A protein surface that mixes charged side chains, exposed backbone and nonpolar patches poses a problem of compensation: a partner must displace water and make up for the hydrogen bonds lost in doing so. The phosphohistidine phosphatase SixA from Planctomycetota presented such a site to an 84-residue minibinder. All structures and binding effects described here were computed, and none was measured.

Target sequence: MRQLSVVRCQLRNAGTRDRASNPTTTDNGPLTTDKKEKMHLYIIRHAWAYEHGDPRWPDDSQRPLEDAGVERFAHVVELLRERGFAPQAIATSPYVRCRQTAEIAAAHSTQSPQITELDALQPGSDFAELIAWTRQQQVDSIAWVGHAPDVSLLTAALIGDGDALIRFAKGSVASLRIAPPLGAGCGELEWHATAKLLGV

Starting binder sequence: NKPTLTADLDSEIAPNFGIFKRKFEALLNEGDPENIDQLRFWLHLLQGLLAAAREREMPQETIDGYAADVADLARKLAAFVASQ

Structure prediction before any mutation:
Amino acid sequence: MRQLSVVRCQLRNAGTRDRASNPTTTDNGPLTTDKKEKMHLYIIRHAWAYEHGDPRWPDDSQRPLEDAGVERFAHVVELLRERGFAPQAIATSPYVRCRQTAEIAAAHSTQSPQITELDALQPGSDFAELIAWTRQQQVDSIAWVGHAPDVSLLTAALIGDGDALIRFAKGSVASLRIAPPLGAGCGELEWHATAKLLGV
Amino acid sequence: NKPTLTADLDSEIAPNFGIFKRKFEALLNEGDPENIDQLRFWLHLLQGLLAAAREREMPQETIDGYAADVADLARKLAAFVASQ
């Protein structure tokens, strides 16, 4: 069985203590050191918008989330919050449906994140610009809100196999741990949660 | 209903194919090996749009044009990578 592997970056100062000694020896290695050297990146596909082609929105970038989609995504992020979803900063495509998705995520984050609109998250995402922007953020957890298939391709690039096929449902969230420096192949996919999987 | 990239696309095929083909060509023409990851990203996007065009049964002439373009851009990227 051929494994198309996730490439992991090594942490430069991971302090691993190895004590081959008496089993009663207490080893309370610092957990916070590893947290400070790793970043969490959440990749989000926008939630449920009105149907494409609806004449109310001839400019597709203005097509909004439908009311049921807003409620559904709020439930998704509430459940994810209980499981550690807490972005400190959110970047979003400027498309209205992505901005609204980002606003829902921000409203349910315990970290009161600022939302930044990035052209780099529009359809045909600019991976290099996203990496550069994200590296400049002085926080431990960040979310990107974007479009399919771009979010699948961004996730694939970060885990080290751009050919990987990752189905990315509307309103779903992928969680990656990033070993600095942020770049292609430096992400470990921790989980990918869909509304259907969460029972929402 | 079979799960495919076409079922989950958030963007229109024809306008985006043209835009990202031109973006790919412009970026490749810069000749900078630091752009290889971005070029691979857009090539995968264009391949996804081609697969979507086939799934949605767009006119055959359009599908054939997209396929020829993808093959050409893939060949050019491979040549650029090999020259590094």

The starting binder met the target through an N-terminal loop and two helices. Each design was made from, and compared with, the best design so far.

The first design carried p.Asp10Arg, in the first helix, and predicted binding was reduced. Asp10 had formed a salt bridge with target Arg45 and hydrogen bonds with target His46, Arg97 and Ala148. The variant could not be placed reliably on the target. A long, positive side chain probably suited this arginine-flanked site poorly.

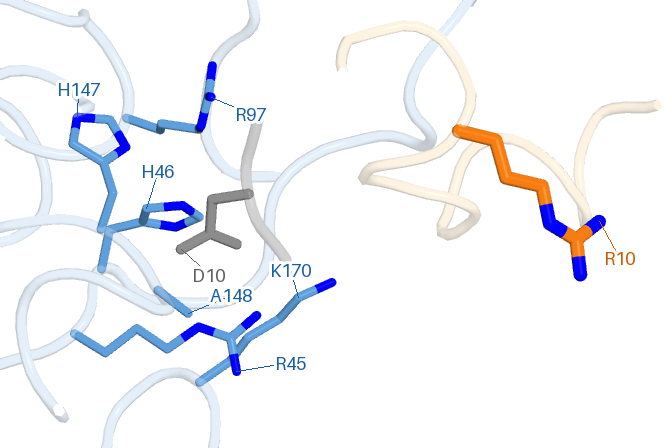
The p.Asp10Arg variant is laid onto the earlier pose near target Arg45, His46 and Arg97, with the old side chain gray, the new one orange and target residues blue. The close-ups each come from a single predicted structure, whose polar contacts are dashed; a bond that most other predictions lack is treated as absent in the text.

Combining p.Asp10Trp with p.Gln38Asn, in the second helix, ranked lower and left the binding mode uncertain. Tryptophan could not reproduce the salt bridge of Asp10. Asparagine, one methylene shorter, may have fallen short of the backbone of target Ser125, Phe127 and Ala128, to which Gln38 had hydrogen-bonded. Either mutation could have been responsible.

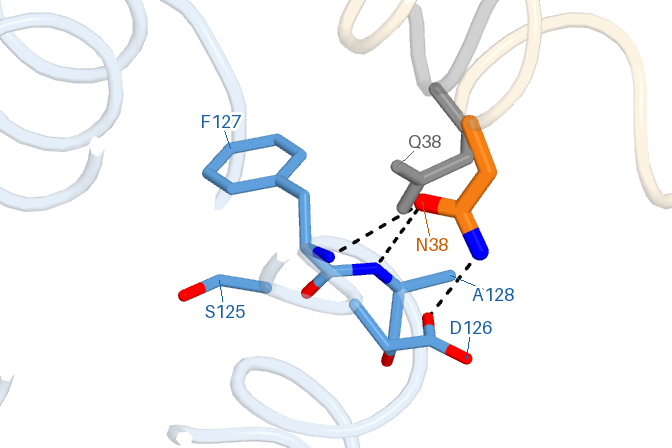
The p.Gln38Asn mutation is shown beside target Ser125, Asp126, Phe127 and Ala128.

A design with p.Leu9Lys in the loop and p.Glu12Asp in the first helix was predicted to bind more weakly. Leu9 had rested on target Pro149, and Glu12 on target His52. No dependable pose emerged, and the effect of the added charge could not be separated from that of the shortened acid.

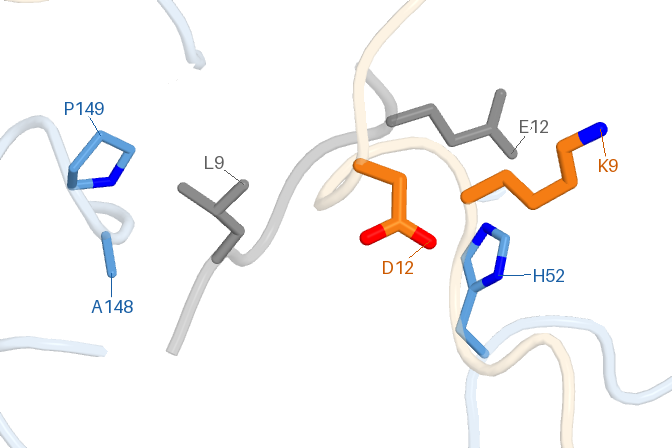
The p.Leu9Lys and p.Glu12Asp variant is laid onto the earlier pose near target His52, Ala148 and Pro149.

The pair p.Asp8Tyr and p.Asp10Trp was inferior by the score. Asp8, in the loop, had shared target Arg45 with Asp10 as a salt-bridge partner. Two bulky aromatic groups removed both charges and may have crowded the site, although the modelled complex was too uncertain to show this.

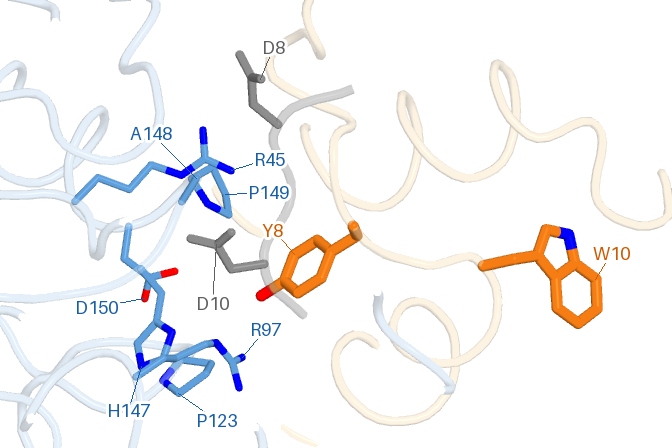
The p.Asp8Tyr and p.Asp10Trp variant is laid onto the earlier pose near target Arg45, Arg97 and His147.

With p.His44Arg, in the second helix, predicted binding was improved. Like histidine, arginine lay against target Leu153 and Gly162 and hydrogen-bonded to the Gly162 backbone, but the hydrogen bond to target Asp163 became a salt bridge. A dependable positive charge opposite this carboxylate probably explained the gain. Binder Leu45 also reached target Asp150, while binder Gln38 lost its packing against target Phe127. The mutation was carried forward.

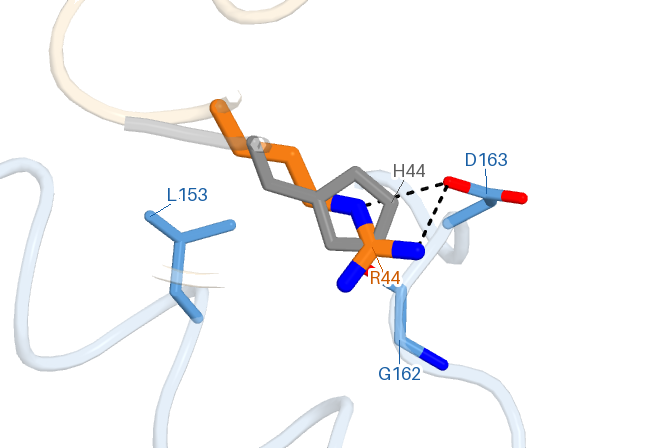
The p.His44Arg mutation is shown with target Leu153, Gly162 and Asp163.

Together, p.Lys23Glu and p.Ala26Val in the first helix were predicted to weaken binding greatly. Lys23 had only grazed target Gly124, Ala26 had no persistent partner, and the variant had no reliable pose. These sparse contacts did not explain the loss, though charge reversal and the poor helix propensity of valine were both possible causes.

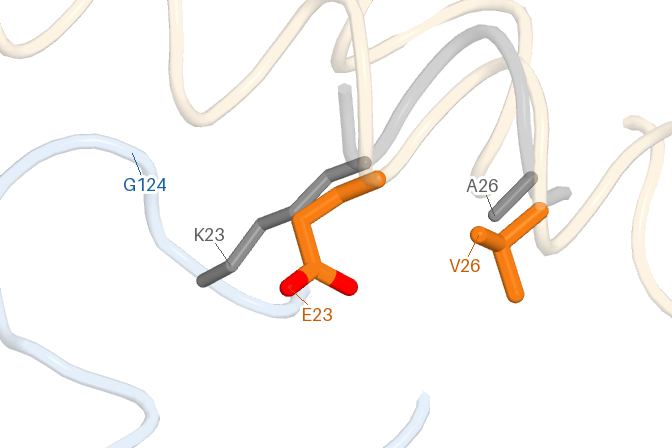
The p.Lys23Glu and p.Ala26Val mutations are shown with target Gly124.

The design bearing p.Leu5Asp and p.Pro15His ranked far lower. Leu5, in the loop, had covered target Pro149 and Leu153, whereas Pro15, in the first helix, had made no lasting contact. The pair removed both a nonpolar side chain and a backbone constraint, and the poorly defined complex did not reveal which mattered.

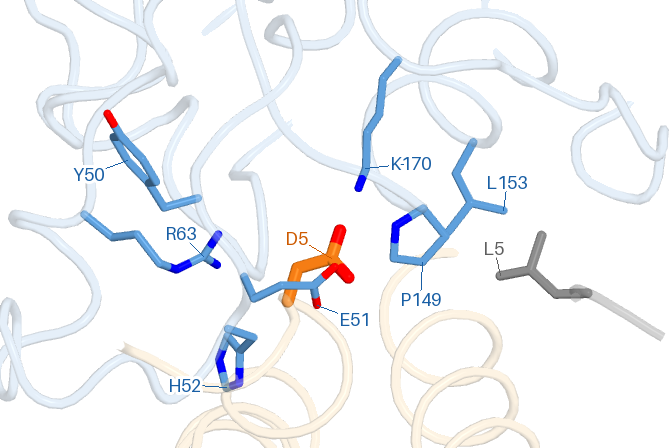
The p.Leu5Asp mutation is laid onto the earlier pose near target His52, Pro149 and Leu153.

Adding a hydroxyl group in the second helix through p.Phe41Tyr reduced predicted binding. Phe41 had packed against target Ser125, Leu153 and Leu154. Tyrosine kept both leucine contacts, hydrogen-bonded to Ser125 and reached target Phe127. However, binder Trp42 lost its hydrogen bond to the backbone of target Gly124, and binder Arg44 and Leu45 parted from target Leu153 and Asp150, respectively. Accommodating the hydroxyl apparently cost the neighbours more than the new bond returned.

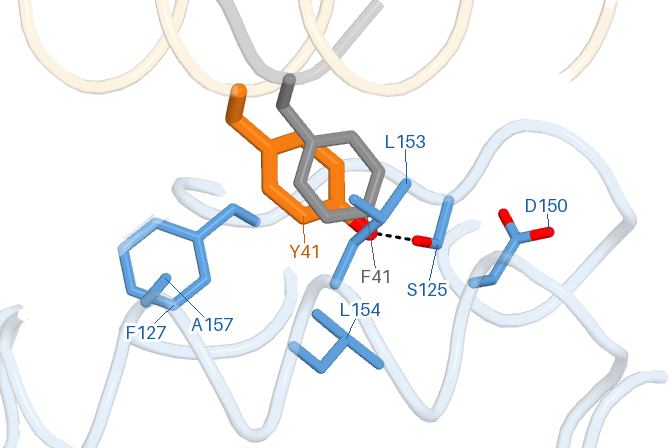
The p.Phe41Tyr mutation is shown among target Ser125, Phe127, Leu153 and Leu154.

The loop mutations p.Leu5Asp and p.Leu9Ser gave a design that was inferior by the score. Both leucines had lain on target Pro149. Asp5 found no stable partner, and Ser9 merely brushed target Ala148 and Pro149. Binder Pro3 also left target Leu165, and binder Arg44 left target Leu153. In this pose, the loop seemed to surrender nonpolar packing without compensation.

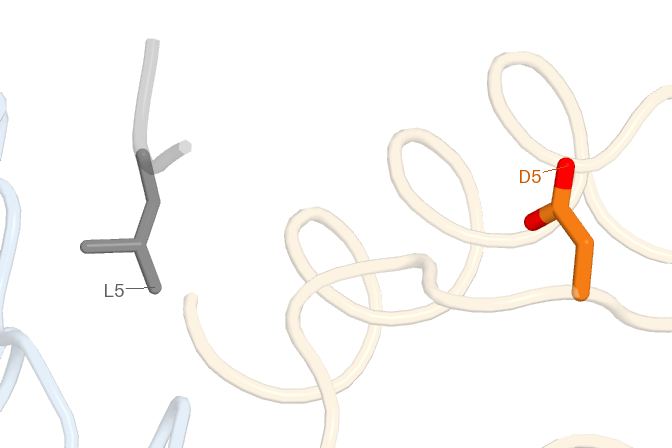
The p.Leu5Asp mutation is shown with the old binder laid onto the new pose and no target residue close enough to draw.

On its own, p.Pro15His was predicted to bind much more weakly. Pro15 had no regular target partner and the variant could not be positioned with confidence, so contacts offered no explanation. This mutation alone could therefore have accounted for the earlier large loss alongside p.Leu5Asp.

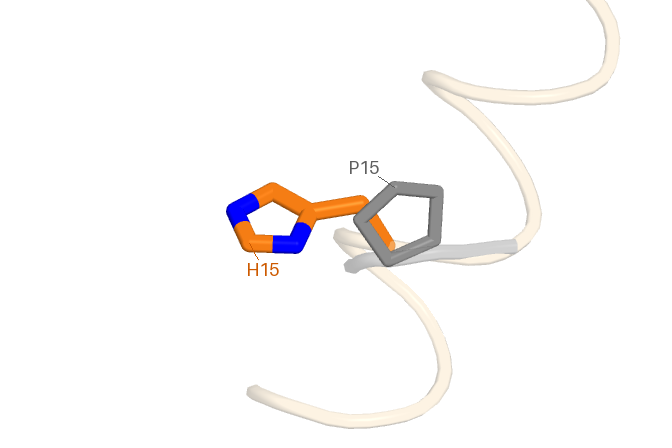
The p.Pro15His variant is laid onto the earlier pose, with no target residue close enough to draw.

The charge reversals p.Glu30Arg and p.Glu34Lys, in the first and second helices, left predicted binding essentially unchanged. Glu30 had skimmed target Arg2 and Glu34 had leaned on target Ser5, while neither replacement held a contact. Binder Gln38 regained its packing on target Phe127, but binder Leu5 lost target Leu153 and binder Asp37 lost a salt bridge to target Arg8. This edge of the interface appeared tolerant, and the mutations were not kept.

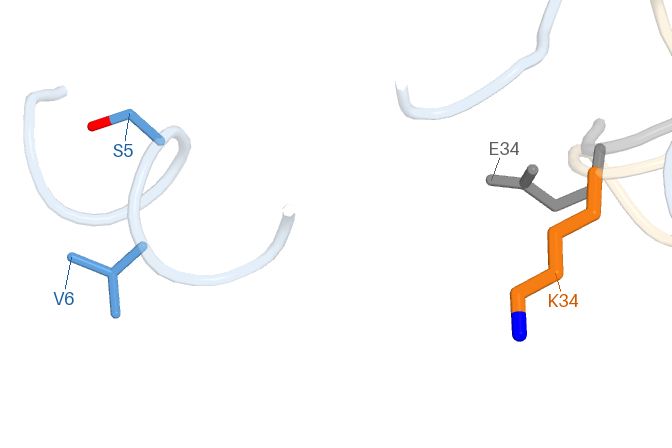
The p.Glu34Lys mutation is shown beside target Ser5 and Val6.

With p.Asp8Leu and p.Asp10Arg, predicted binding was sharply reduced. Both salt bridges to target Arg45 were forfeited, and no trustworthy pose remained. As in the first design, an arginine introduced near target Arg45 and Arg97 was a plausible source of repulsion, though the share due to leucine was unknown.

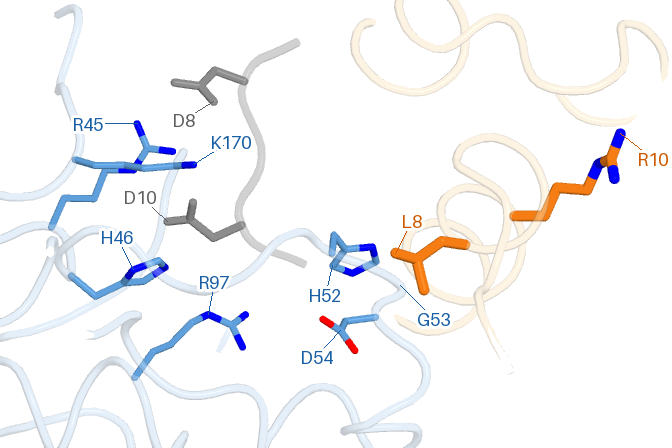
The p.Asp8Leu and p.Asp10Arg variant is laid onto the earlier pose near target Arg45, His46 and Arg97.

The design combining p.Pro15His with p.Gly48Met, in the second helix, ranked far higher. Neither original residue had engaged the target steadily, but Met48 now packed against target Pro149 and Leu153, and His15 against target His52. The pose shifted: binder Asp8 traded its salt bridge with target Arg45 for contacts with target Glu51 and His52, while binder Pro3 and Leu5 withdrew from target Leu165 and Leu153, respectively.

Because p.Pro15His alone had ranked far lower in the same background, methionine made the difference, probably by covering a nonpolar patch that glycine could not reach. Whether His15 helped once Met48 was present was not tested. Both mutations were carried forward.

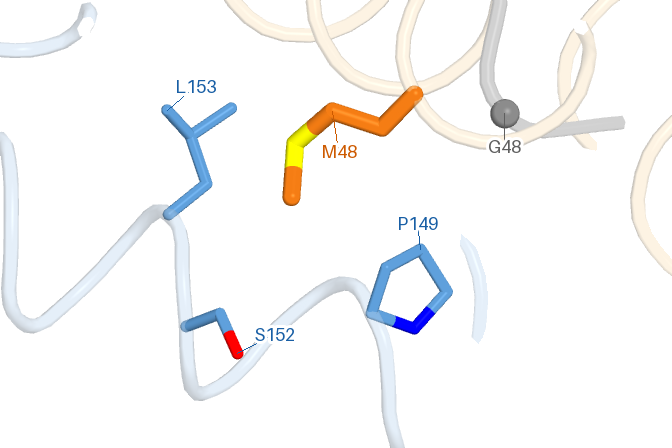
The p.Gly48Met mutation is shown with target Pro149, Ser152 and Leu153.

In the loop, p.Leu5Asp together with p.Ala7Gln was predicted to strengthen binding. In the shifted pose, neither Leu5 nor Ala7 had a steady partner, so there was presumably little packing to lose. Asp5 lightly touched target Arg45, Ala169, Lys170 and Lys196, a largely basic neighbourhood suited to a carboxylate, and Gln7 grazed target Arg167. Binder Thr6 gained a hydrogen bond to Arg167 and packed against it and Ala169, while binder Asp8 released target Glu51 and His52. The pair entered the best design so far, with neither contribution isolated.

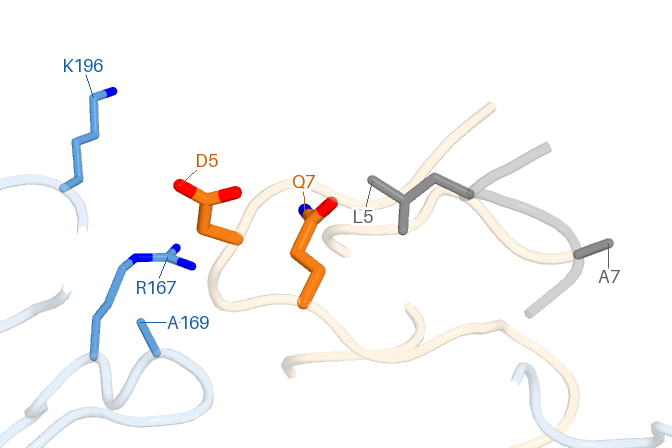
The p.Leu5Asp and p.Ala7Gln mutations are shown near target Arg167, Ala169 and Lys196, with the old binder laid onto the new pose.

A design with p.Asp8Leu and p.Leu9Ser was predicted to bind more tightly, and both mutations were kept. Asp8, which had again been paired with target Arg45, gave way to a leucine resting on target Ala148. Leu9 had lain against target Glu51, whereas Ser9 only brushed target His52. The rearranged loop may have preferred a nonpolar group beside alanine and a small polar one near glutamate. Each mutation had earlier appeared in a lower-ranked pair, so partners and pose seemed to matter.

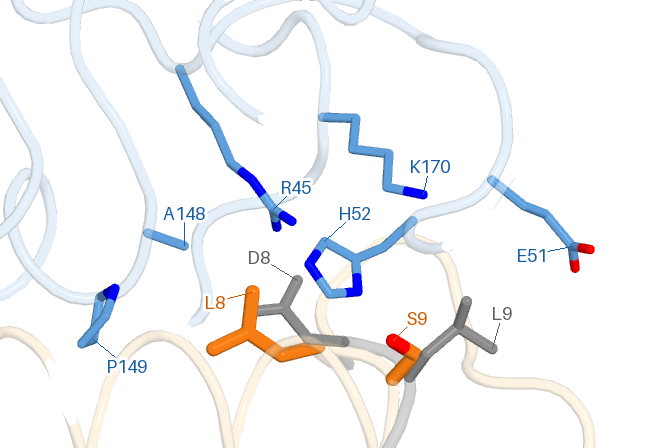
The p.Asp8Leu and p.Leu9Ser mutations are shown with target Arg45, Glu51, His52 and Ala148.

This last design was the best overall and ranked far higher than the start, with a confidently predicted interface. It carried p.Leu5Asp, p.Ala7Gln, p.Asp8Leu, p.Leu9Ser, p.Pro15His, p.His44Arg and p.Gly48Met.

Final binder sequence: NKPTDTQLSDSEIAHNFGIFKRKFEALLNEGDPENIDQLRFWLRLLQMLLAAAREREMPQETIDGYAADVADLARKLAAFVASQ

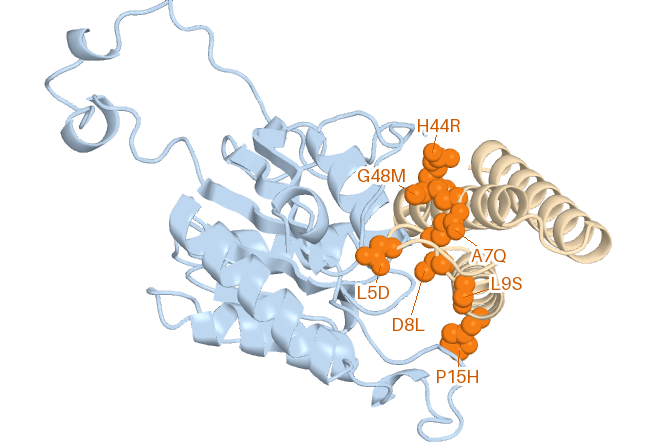
The whole final complex is shown with the target pale blue, the binder pale orange and the side chains that differ from the start as orange spheres.

The predictions favored a nonpolar binder face over target Pro149, Leu153 and Leu154, built from Phe20, Phe41, Leu45, Met48 and Leu49, with phenylalanine preferred to tyrosine at position 41. Around it, binder Lys23, Gln38 and Trp42 hydrogen-bonded to the target backbone between Pro123 and Phe127. Complementary charges completed the rim: binder Arg44 paired with target Asp163, and binder Asp5, Glu12 and Glu55 with target Arg72, Arg63 and Arg167, respectively.

The predictions disfavored His15 without Met48, Glu23 combined with Val26, and designs with arginine or tryptophan at binder position 10, although Asp10 was not among the contacts of the final interface. In the binder's loop they favored an acid at position 5, leucine at 8 and serine at 9, but only in the combinations tested after the pose had shifted.